The binder covers a largely acidic surface of a DUF4178 domain-containing protein from Alteromonadales, spanning several strands and the loops beside them. It is an antibody Fv with a heavy chain (HC) and a light chain (LC). All structures and outcomes here are computed predictions, and none has been checked by experiment.

Target sequence: MISENFSWTGSIHLKHDSTVYDLHNDYDFIKFSYDVEKSLIVLEWRKGKYDWVKSELPKTLLLSLFNLEHFGFQPRSSERSFNEDDCLSSFGYLSDDEWCEGQFWVDGDPDDSWHWSLEFESGAELIVSAESAFVKVEP

Starting binder: VH: QITLKESGPTLVKPTQTLTLTCTVSGFSLTGYDVNWIRQPPGKALEWLGVIRLSGRKYYNAAFMSRLTITKDNSKNQVVLTMNNMDPVDTATYYCARASFGERGSYTEYWGQGTLVTVSS VL: DIQMTQSPSSLSASVGDRVTITCKASQDIYFDLAWYQQKPGKAPKLLIYDASTRATGVPDRFSGSGYGTDFTFTISSLQPEDIATYFCQQYNIYPFTFGQGTKLEIK

Structure prediction before any mutation:
Amino acid sequence: MISENFSWTGSIHLKHDSTVYDLHNDYDFIKFSYDVEKSLIVLEWRKGKYDWVKSELPKTLLLSLFNLEHFGFQPRSSERSFNEDDCLSSFGYLSDDEWCEGQFWVDGDPDDSWHWSLEFESGAELIVSAESAFVKVEP
Amino acid sequence: QITLKESGPTLVKPTQTLTLTCTVSGFSLTGYDVNWIRQPPGKALEWLGVIRLSGRKYYNAAFMSRLTITKDNSKNQVVLTMNNMDPVDTATYYCARASFGERGSYTEYWGQGTLVTVSS
Amino acid sequence: DIQMTQSPSSLSASVGDRVTITCKASQDIYFDLAWYQQKPGKAPKLLIYDASTRATGVPDRFSGSGYGTDFTFTISSLQPEDIATYFCQQYNIYPFTFGQGTKLEIK
Repeated sequence: MISENFSWTGSIHLKHDSTVYDLHNDYDFIKFSYDVEKSLIVLEWRKGKYDWVKSELPKTLLLSLFNLEHFGFQPRSSERSFNEDDCLSSFGYLSDDEWCEGQFWVDGDPDDSWHWSLEFESGAELIVSAESAFVKVEP
Repeated sequence: QITLKESGPTLVKPTQTLTLTCTVSGFSLTGYDVNWIRQPPGKALEWLGVIRLSGRKYYNAAFMSRLTITKDNSKNQVVLTMNNMDPVDTATYYCARASFGERGSYTEYWGQGTLVTVSS
Repeated sequence: DIQMTQSPSSLSASVGDRVTITCKASQDIYFDLAWYQQKPGKAPKLLIYDASTRATGVPDRFSGSGYGTDFTFTISSLQPEDIATYFCQQYNIYPFTFGQGTKLEIK
């Protein structure tokens, strides 16, 4: 998967235009939108309203994945609150499409065929692969 | 009462595989993460990995090639398997339950630990 | 990996003294820092999480502060039972990492 204008610089960090965005501490995950006709998924984060969050950070971060090849969603644990669905726990790579037994690999040189895993503190998880991804920040 | 208890062999020969079982009580493995952490005698703690409530596993890269963590939610058991043991792997091994703070998961409840000695 | 560096490595103090231990992270960990007490032959015991929140049942003399990379653990009035090794742990990003520890002794 080609990241056109950003990079994952760790399991919670996304770098775009010299700025590192912390998607765990500074942003809340809001929704994903899947457009079947365009083969497109858009992931949306919004700046959290927490005391530590810097006011100059952009309000919205949109991550668009083009020409979707795989999309899977695992809902949260029934024992966890939906309030934990908005908190990204870890981004990483899965070497296969394995929901339970995959190797999670954040650093290194991932294979282009590997899936992205976005796991939330609640245990909810998005597993996705596409041809390319593009980030847009909005004030 | 939340408890965790490590069980398994206390003496292992070099090259053998270590298998430790963590038996938990007072909480469900479907609601909480369980970490494996070790402490070599007189040295700092080393985080080995975690099995999350979801079943997703994250390993410390230093051990990733020889480490496997699994669980059986219905048996309240988490299992650590470490291949190709070496004398440098001699340590007290702990399993520990995480709790969720404001944004992150901190380790709160520890087992008593089990000393594993690796000697030829 | 995030390195956690504690200062000092060892410390001797008298009963009633104020004791301060610092922990420095090699990168920003926000407030995802815990402090533990470990006595010889025992499992670690959580004292402080989220940099400044006392765990249940922990005496008020134990406190923590800090944000970002620089963190401080304080015992306001040292008691004889506080002889232990104290260490920090970050839980912001995997792998979770521990400080090397501070051995506290009573003079």

Numbering is sequential along each chain. Binder residues carry HC or LC, and unprefixed residues belong to the target. Each candidate is built on and compared with the running best, initially the starting binder.

## Candidate 1

Q: For binding to the target, is HC L53→V + HC R103→K an upgrade or a downgrade?

A: Neither; it is a predicted sideways move, and the running best stays. In CDR-H2, valine still rests against S77 and R80 but no longer reaches G123. In CDR-H3, lysine keeps arginine's salt bridge to D28 and its packing against Y50, W52 and C87, while losing the hydrogen bond to Y50. HC D33 gains a salt bridge to R80. The pair appears to preserve the main chemistry, though neither substitution is tested alone.

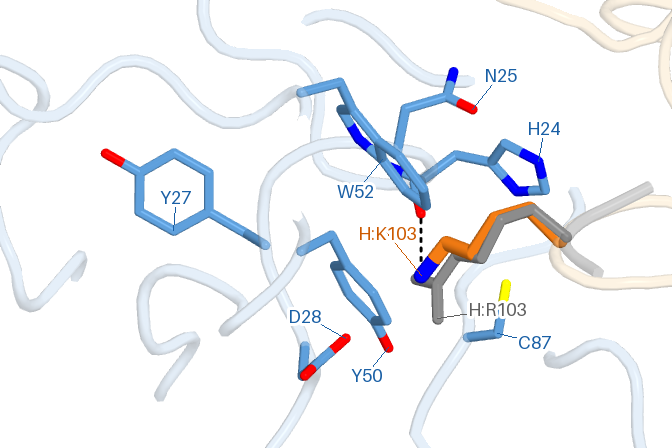
HC R103→K is shown near D28, Y50 and W52, with the old side chain gray, the new one orange and target residues blue. These views use one predicted model apiece and draw its polar contacts as dashes; the text goes by what most predictions agree on, which may be fewer bonds.

## Candidate 2

Q: What happens to binding with HC R103→S?

A: It likely goes down, so arginine stays. Serine keeps a backbone hydrogen bond to H24 and bonds to N25, but gives up D28, Y50, W52 and C87. Together with the lysine result, this suggests the site prefers a long, positive side chain.

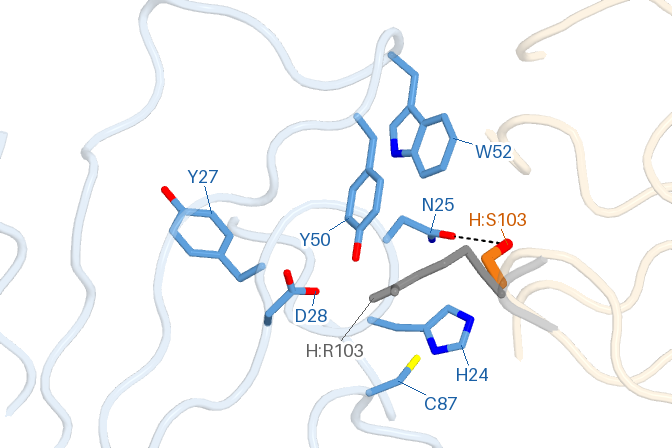
HC R103→S is shown with H24, N25, D28 and Y50.

## Candidate 3

Q: With HC R52→S + LC Y30→F, does the binder become less sticky toward the target?

A: Yes, it is predicted to be far less sticky, and both substitutions are dropped. Beforehand, HC R52 in CDR-H2 forms salt bridges with E119 and E121, and LC Y30 in CDR-L1 hydrogen-bonds to D26. The pair removes a charge and a ring hydroxyl, but the candidate cannot be placed reliably on the target, so its contacts are unknown and neither change can be singled out.

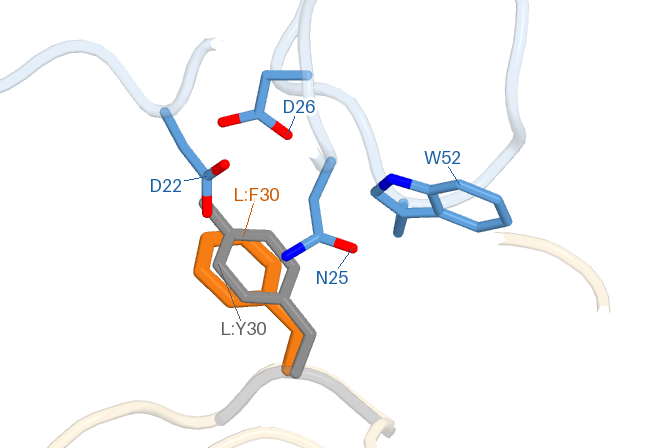
LC Y30→F is shown with D22, N25, D26 and W52.

## Candidate 4

Q: How does HC E102→A change affinity for the target?

A: It probably leaves it unchanged, and the running best stands. This CDR-H3 glutamate lies against W52, whereas alanine makes no lasting contact, suggesting that this packing contributes little.

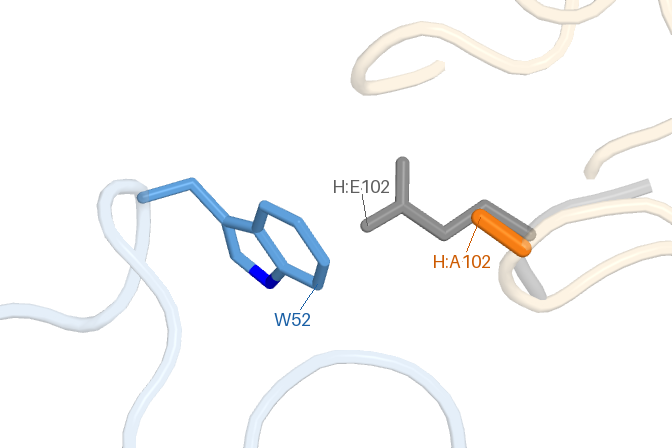
HC E102→A is shown with W52.

## Candidate 5

Q: Is LC Y30→N likely to gain or lose affinity?

A: It is likely to gain affinity and becomes the running best. Tyrosine touches D22, N25, D26 and W52; asparagine touches only N25. LC D32 replaces LC N92 in hydrogen-bonding to N25, and HC R103 gains a bond to the Y27 backbone. A smaller neutral residue may let its neighbors settle more favorably.

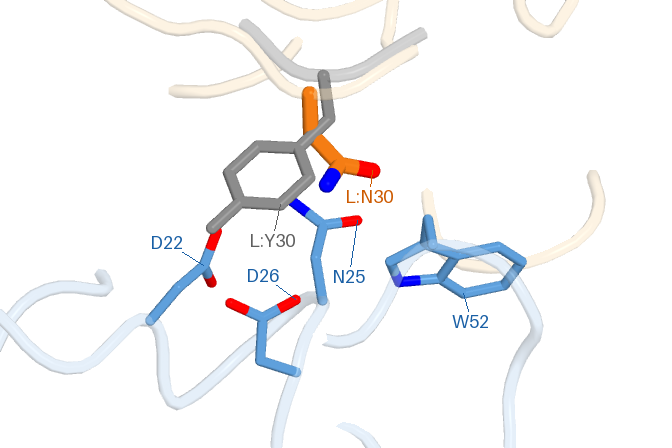
LC Y30→N is shown with D22, N25, D26 and W52.

## Candidate 6

Q: Is HC G104→L an upgrade or a downgrade for binding?

A: It is a large predicted downgrade, so glycine stays. Glycine only grazes H24 and E121, and leucine merely brushes E121. Nearby, HC F100 loses E84 and E121, and HC E102 loses W52. Added bulk or lost backbone flexibility may distort CDR-H3.

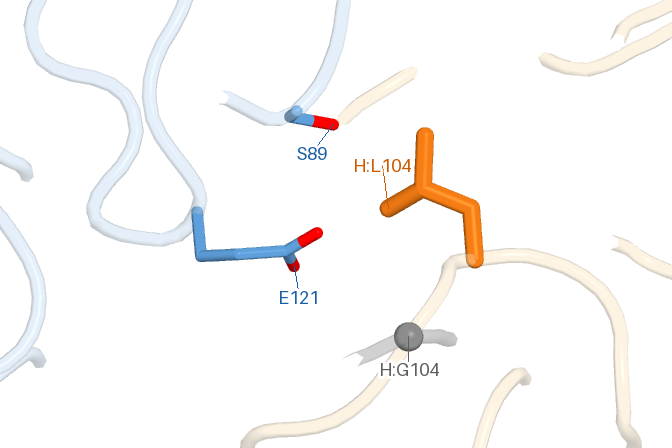
HC G104→L is shown with S89 and E121, the old binder overlaid on the new pose.

## Candidate 7

Q: What happens to binding with HC Y58→W?

A: It likely stays put, and the substitution is not kept. Both rings at this CDR-H2 position contact S90 and F104. Tryptophan adds packing against S11 and V106 but loses the hydrogen bond to E119, changes that may cancel.

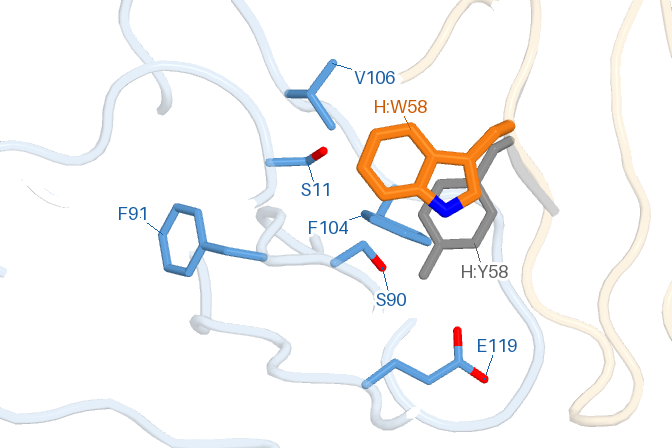
HC Y58→W is shown with S11, S90, F104, V106 and E119.

## Candidate 8

Q: Does LC N30→E make the binder less sticky?

A: Yes, it is predicted to be much less sticky, so asparagine stays. Glutamate keeps the N25 contact and adds a hydrogen bond there, but brings negative charge close to D22 and D26. Repulsion probably outweighs the new bond. HC F100 also loses contact with E84.

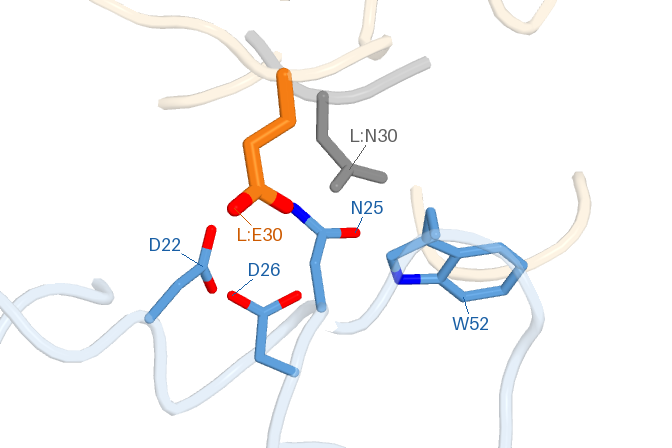
LC N30→E is shown with D22, N25 and D26.

## Candidate 9

Q: How does HC R56→Y change affinity?

A: It probably lowers it sharply, and arginine is retained. In CDR-H2, arginine lies against L94, F104 and E119 and forms a salt bridge with E125. Tyrosine packs against C100, F104, E119 and E125 and hydrogen-bonds to E125, which apparently cannot replace the charge pairing.

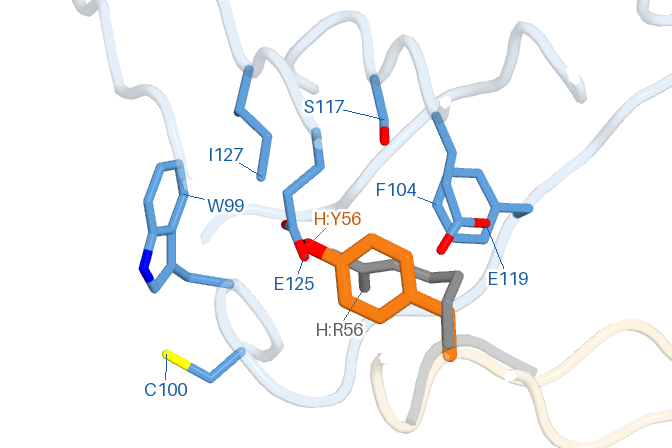
HC R56→Y is shown with C100, F104, E119 and E125.

## Candidate 10

Q: Is LC F31→H + LC D32→L likely to gain or lose affinity?

A: It is likely to gain affinity, and both CDR-L1 substitutions join the running best. Histidine rests on W52, as phenylalanine does. Leucine only skims H24 and N25, and aspartate's hydrogen bond to N25 passes back to LC N92. Removing negative charge near an acidic loop may help, but the contacts offer no clear explanation and neither substitution is isolated.

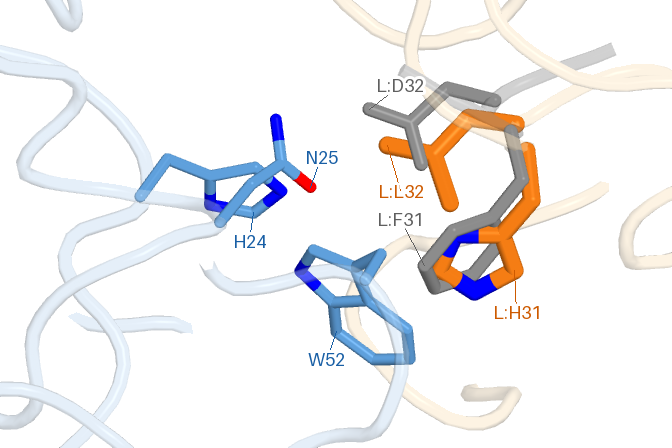
LC F31→H + LC D32→L is shown with H24, N25 and W52.

## Candidate 11

Q: For binding, is HC R52→K an upgrade or a downgrade?

A: It is a predicted downgrade and is set aside. Lysine still touches E119 and bonds to S89, but loses arginine's salt bridges to E119 and E121 and its hydrogen bonds to the F120 and E121 backbone. HC Y58 also loses its contacts with S90 and E119. Charge alone seems insufficient without arginine's branched array of hydrogen-bond donors.

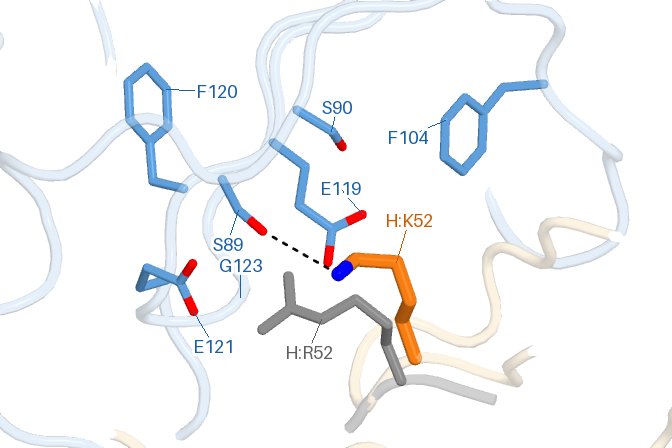
HC R52→K is shown with S89, E119, F120 and E121.

## Candidate 12

Q: What happens to binding with HC Y58→H?

A: It likely goes up, making this the running best. Histidine keeps the F104 packing and E119 hydrogen bond but leaves S90. HC M64 gains contact with Q103, while HC S54 loses its bond to E119. A compact polar ring may fit better, though the contacts alone do not explain the gain.

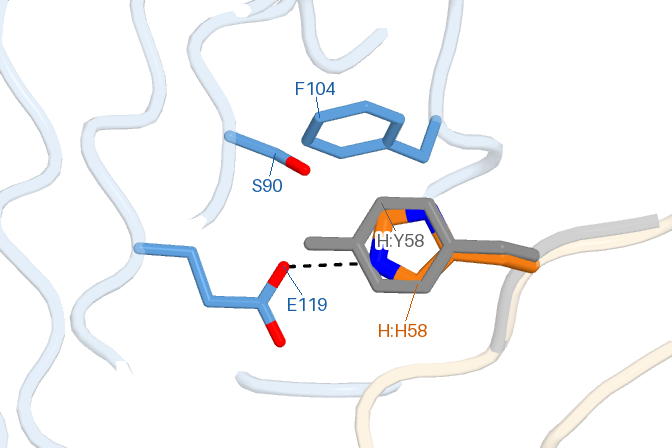
HC Y58→H is shown with S90, F104 and E119.

## Candidate 13

Q: With HC G31→S, does the binder become less sticky?

A: No, it is expected to be about equally sticky, and glycine stays. In CDR-H1, backbone hydrogen bonds to E79 and R80 give way to serine bonding and packing with E79. New contacts from HC R52 to E121 and HC K57 to E101 may offset any loss.

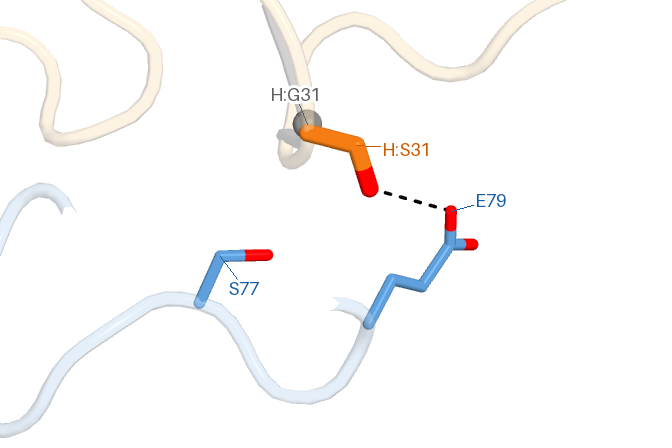
HC G31→S is shown with S77 and E79.

## Candidate 14

Q: How does HC R52→H change affinity?

A: It probably lowers it greatly, so arginine remains. Histidine touches and hydrogen-bonds to E119, but the salt bridge and the bonds to the F120 and E121 backbone disappear. Being shorter and mostly neutral, it seems to lack both reach and charge.

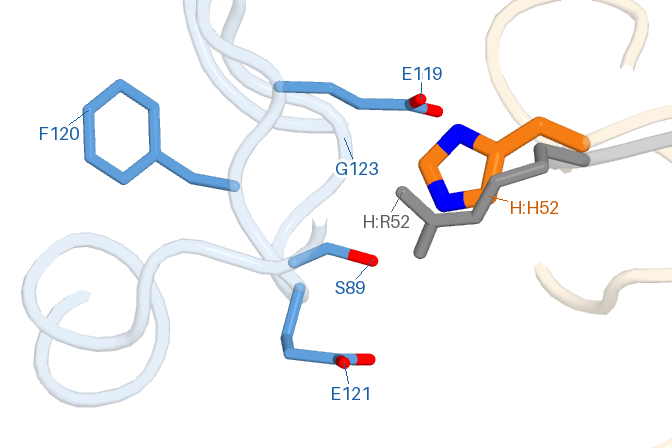
HC R52→H is shown with E119, F120 and E121.

## The final design

The overall best carries HC Y58→H + LC Y30→N + LC F31→H + LC D32→L. It is predicted to bind far better than the starting binder, with a confidently modelled interface.

Final binder: VH: QITLKESGPTLVKPTQTLTLTCTVSGFSLTGYDVNWIRQPPGKALEWLGVIRLSGRKHYNAAFMSRLTITKDNSKNQVVLTMNNMDPVDTATYYCARASFGERGSYTEYWGQGTLVTVSS VL: DIQMTQSPSSLSASVGDRVTITCKASQDINHLLAWYQQKPGKAPKLLIYDASTRATGVPDRFSGSGYGTDFTFTISSLQPEDIATYFCQQYNIYPFTFGQGTKLEIK

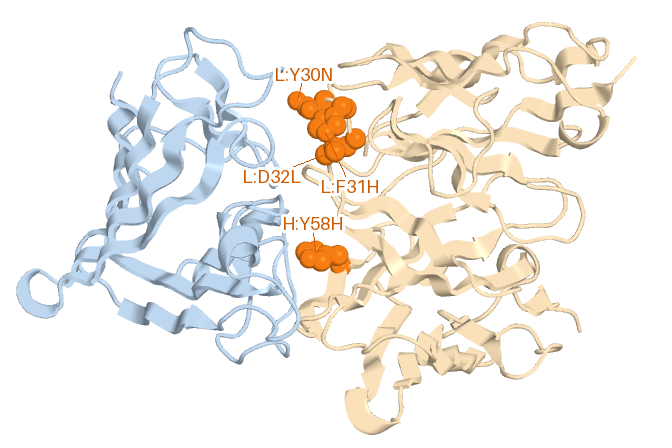
The whole final complex is shown with the target pale blue, the binder pale orange and side chains that differ from the start as orange spheres.

## What the target wants

The predictions favor an interface anchored by three arginines: HC R52 at E119 and the adjoining backbone, HC R56 at E125, and HC R103 among D28, Y50 and W52. Lysine appears tolerable at HC 103, but falls short at HC 52.

Around these anchors, they favor histidine at HC 58, touching F104 and bonding to E119, and a small, neutral asparagine at LC 30 beside N25. LC H31 and LC L32 are favored as a pair, while HC 31 and HC 102 tolerate the small replacements tried. The predictions argue against removing the anchoring charges, placing an acid near D22 and D26, or swapping HC G104 for a bulky residue.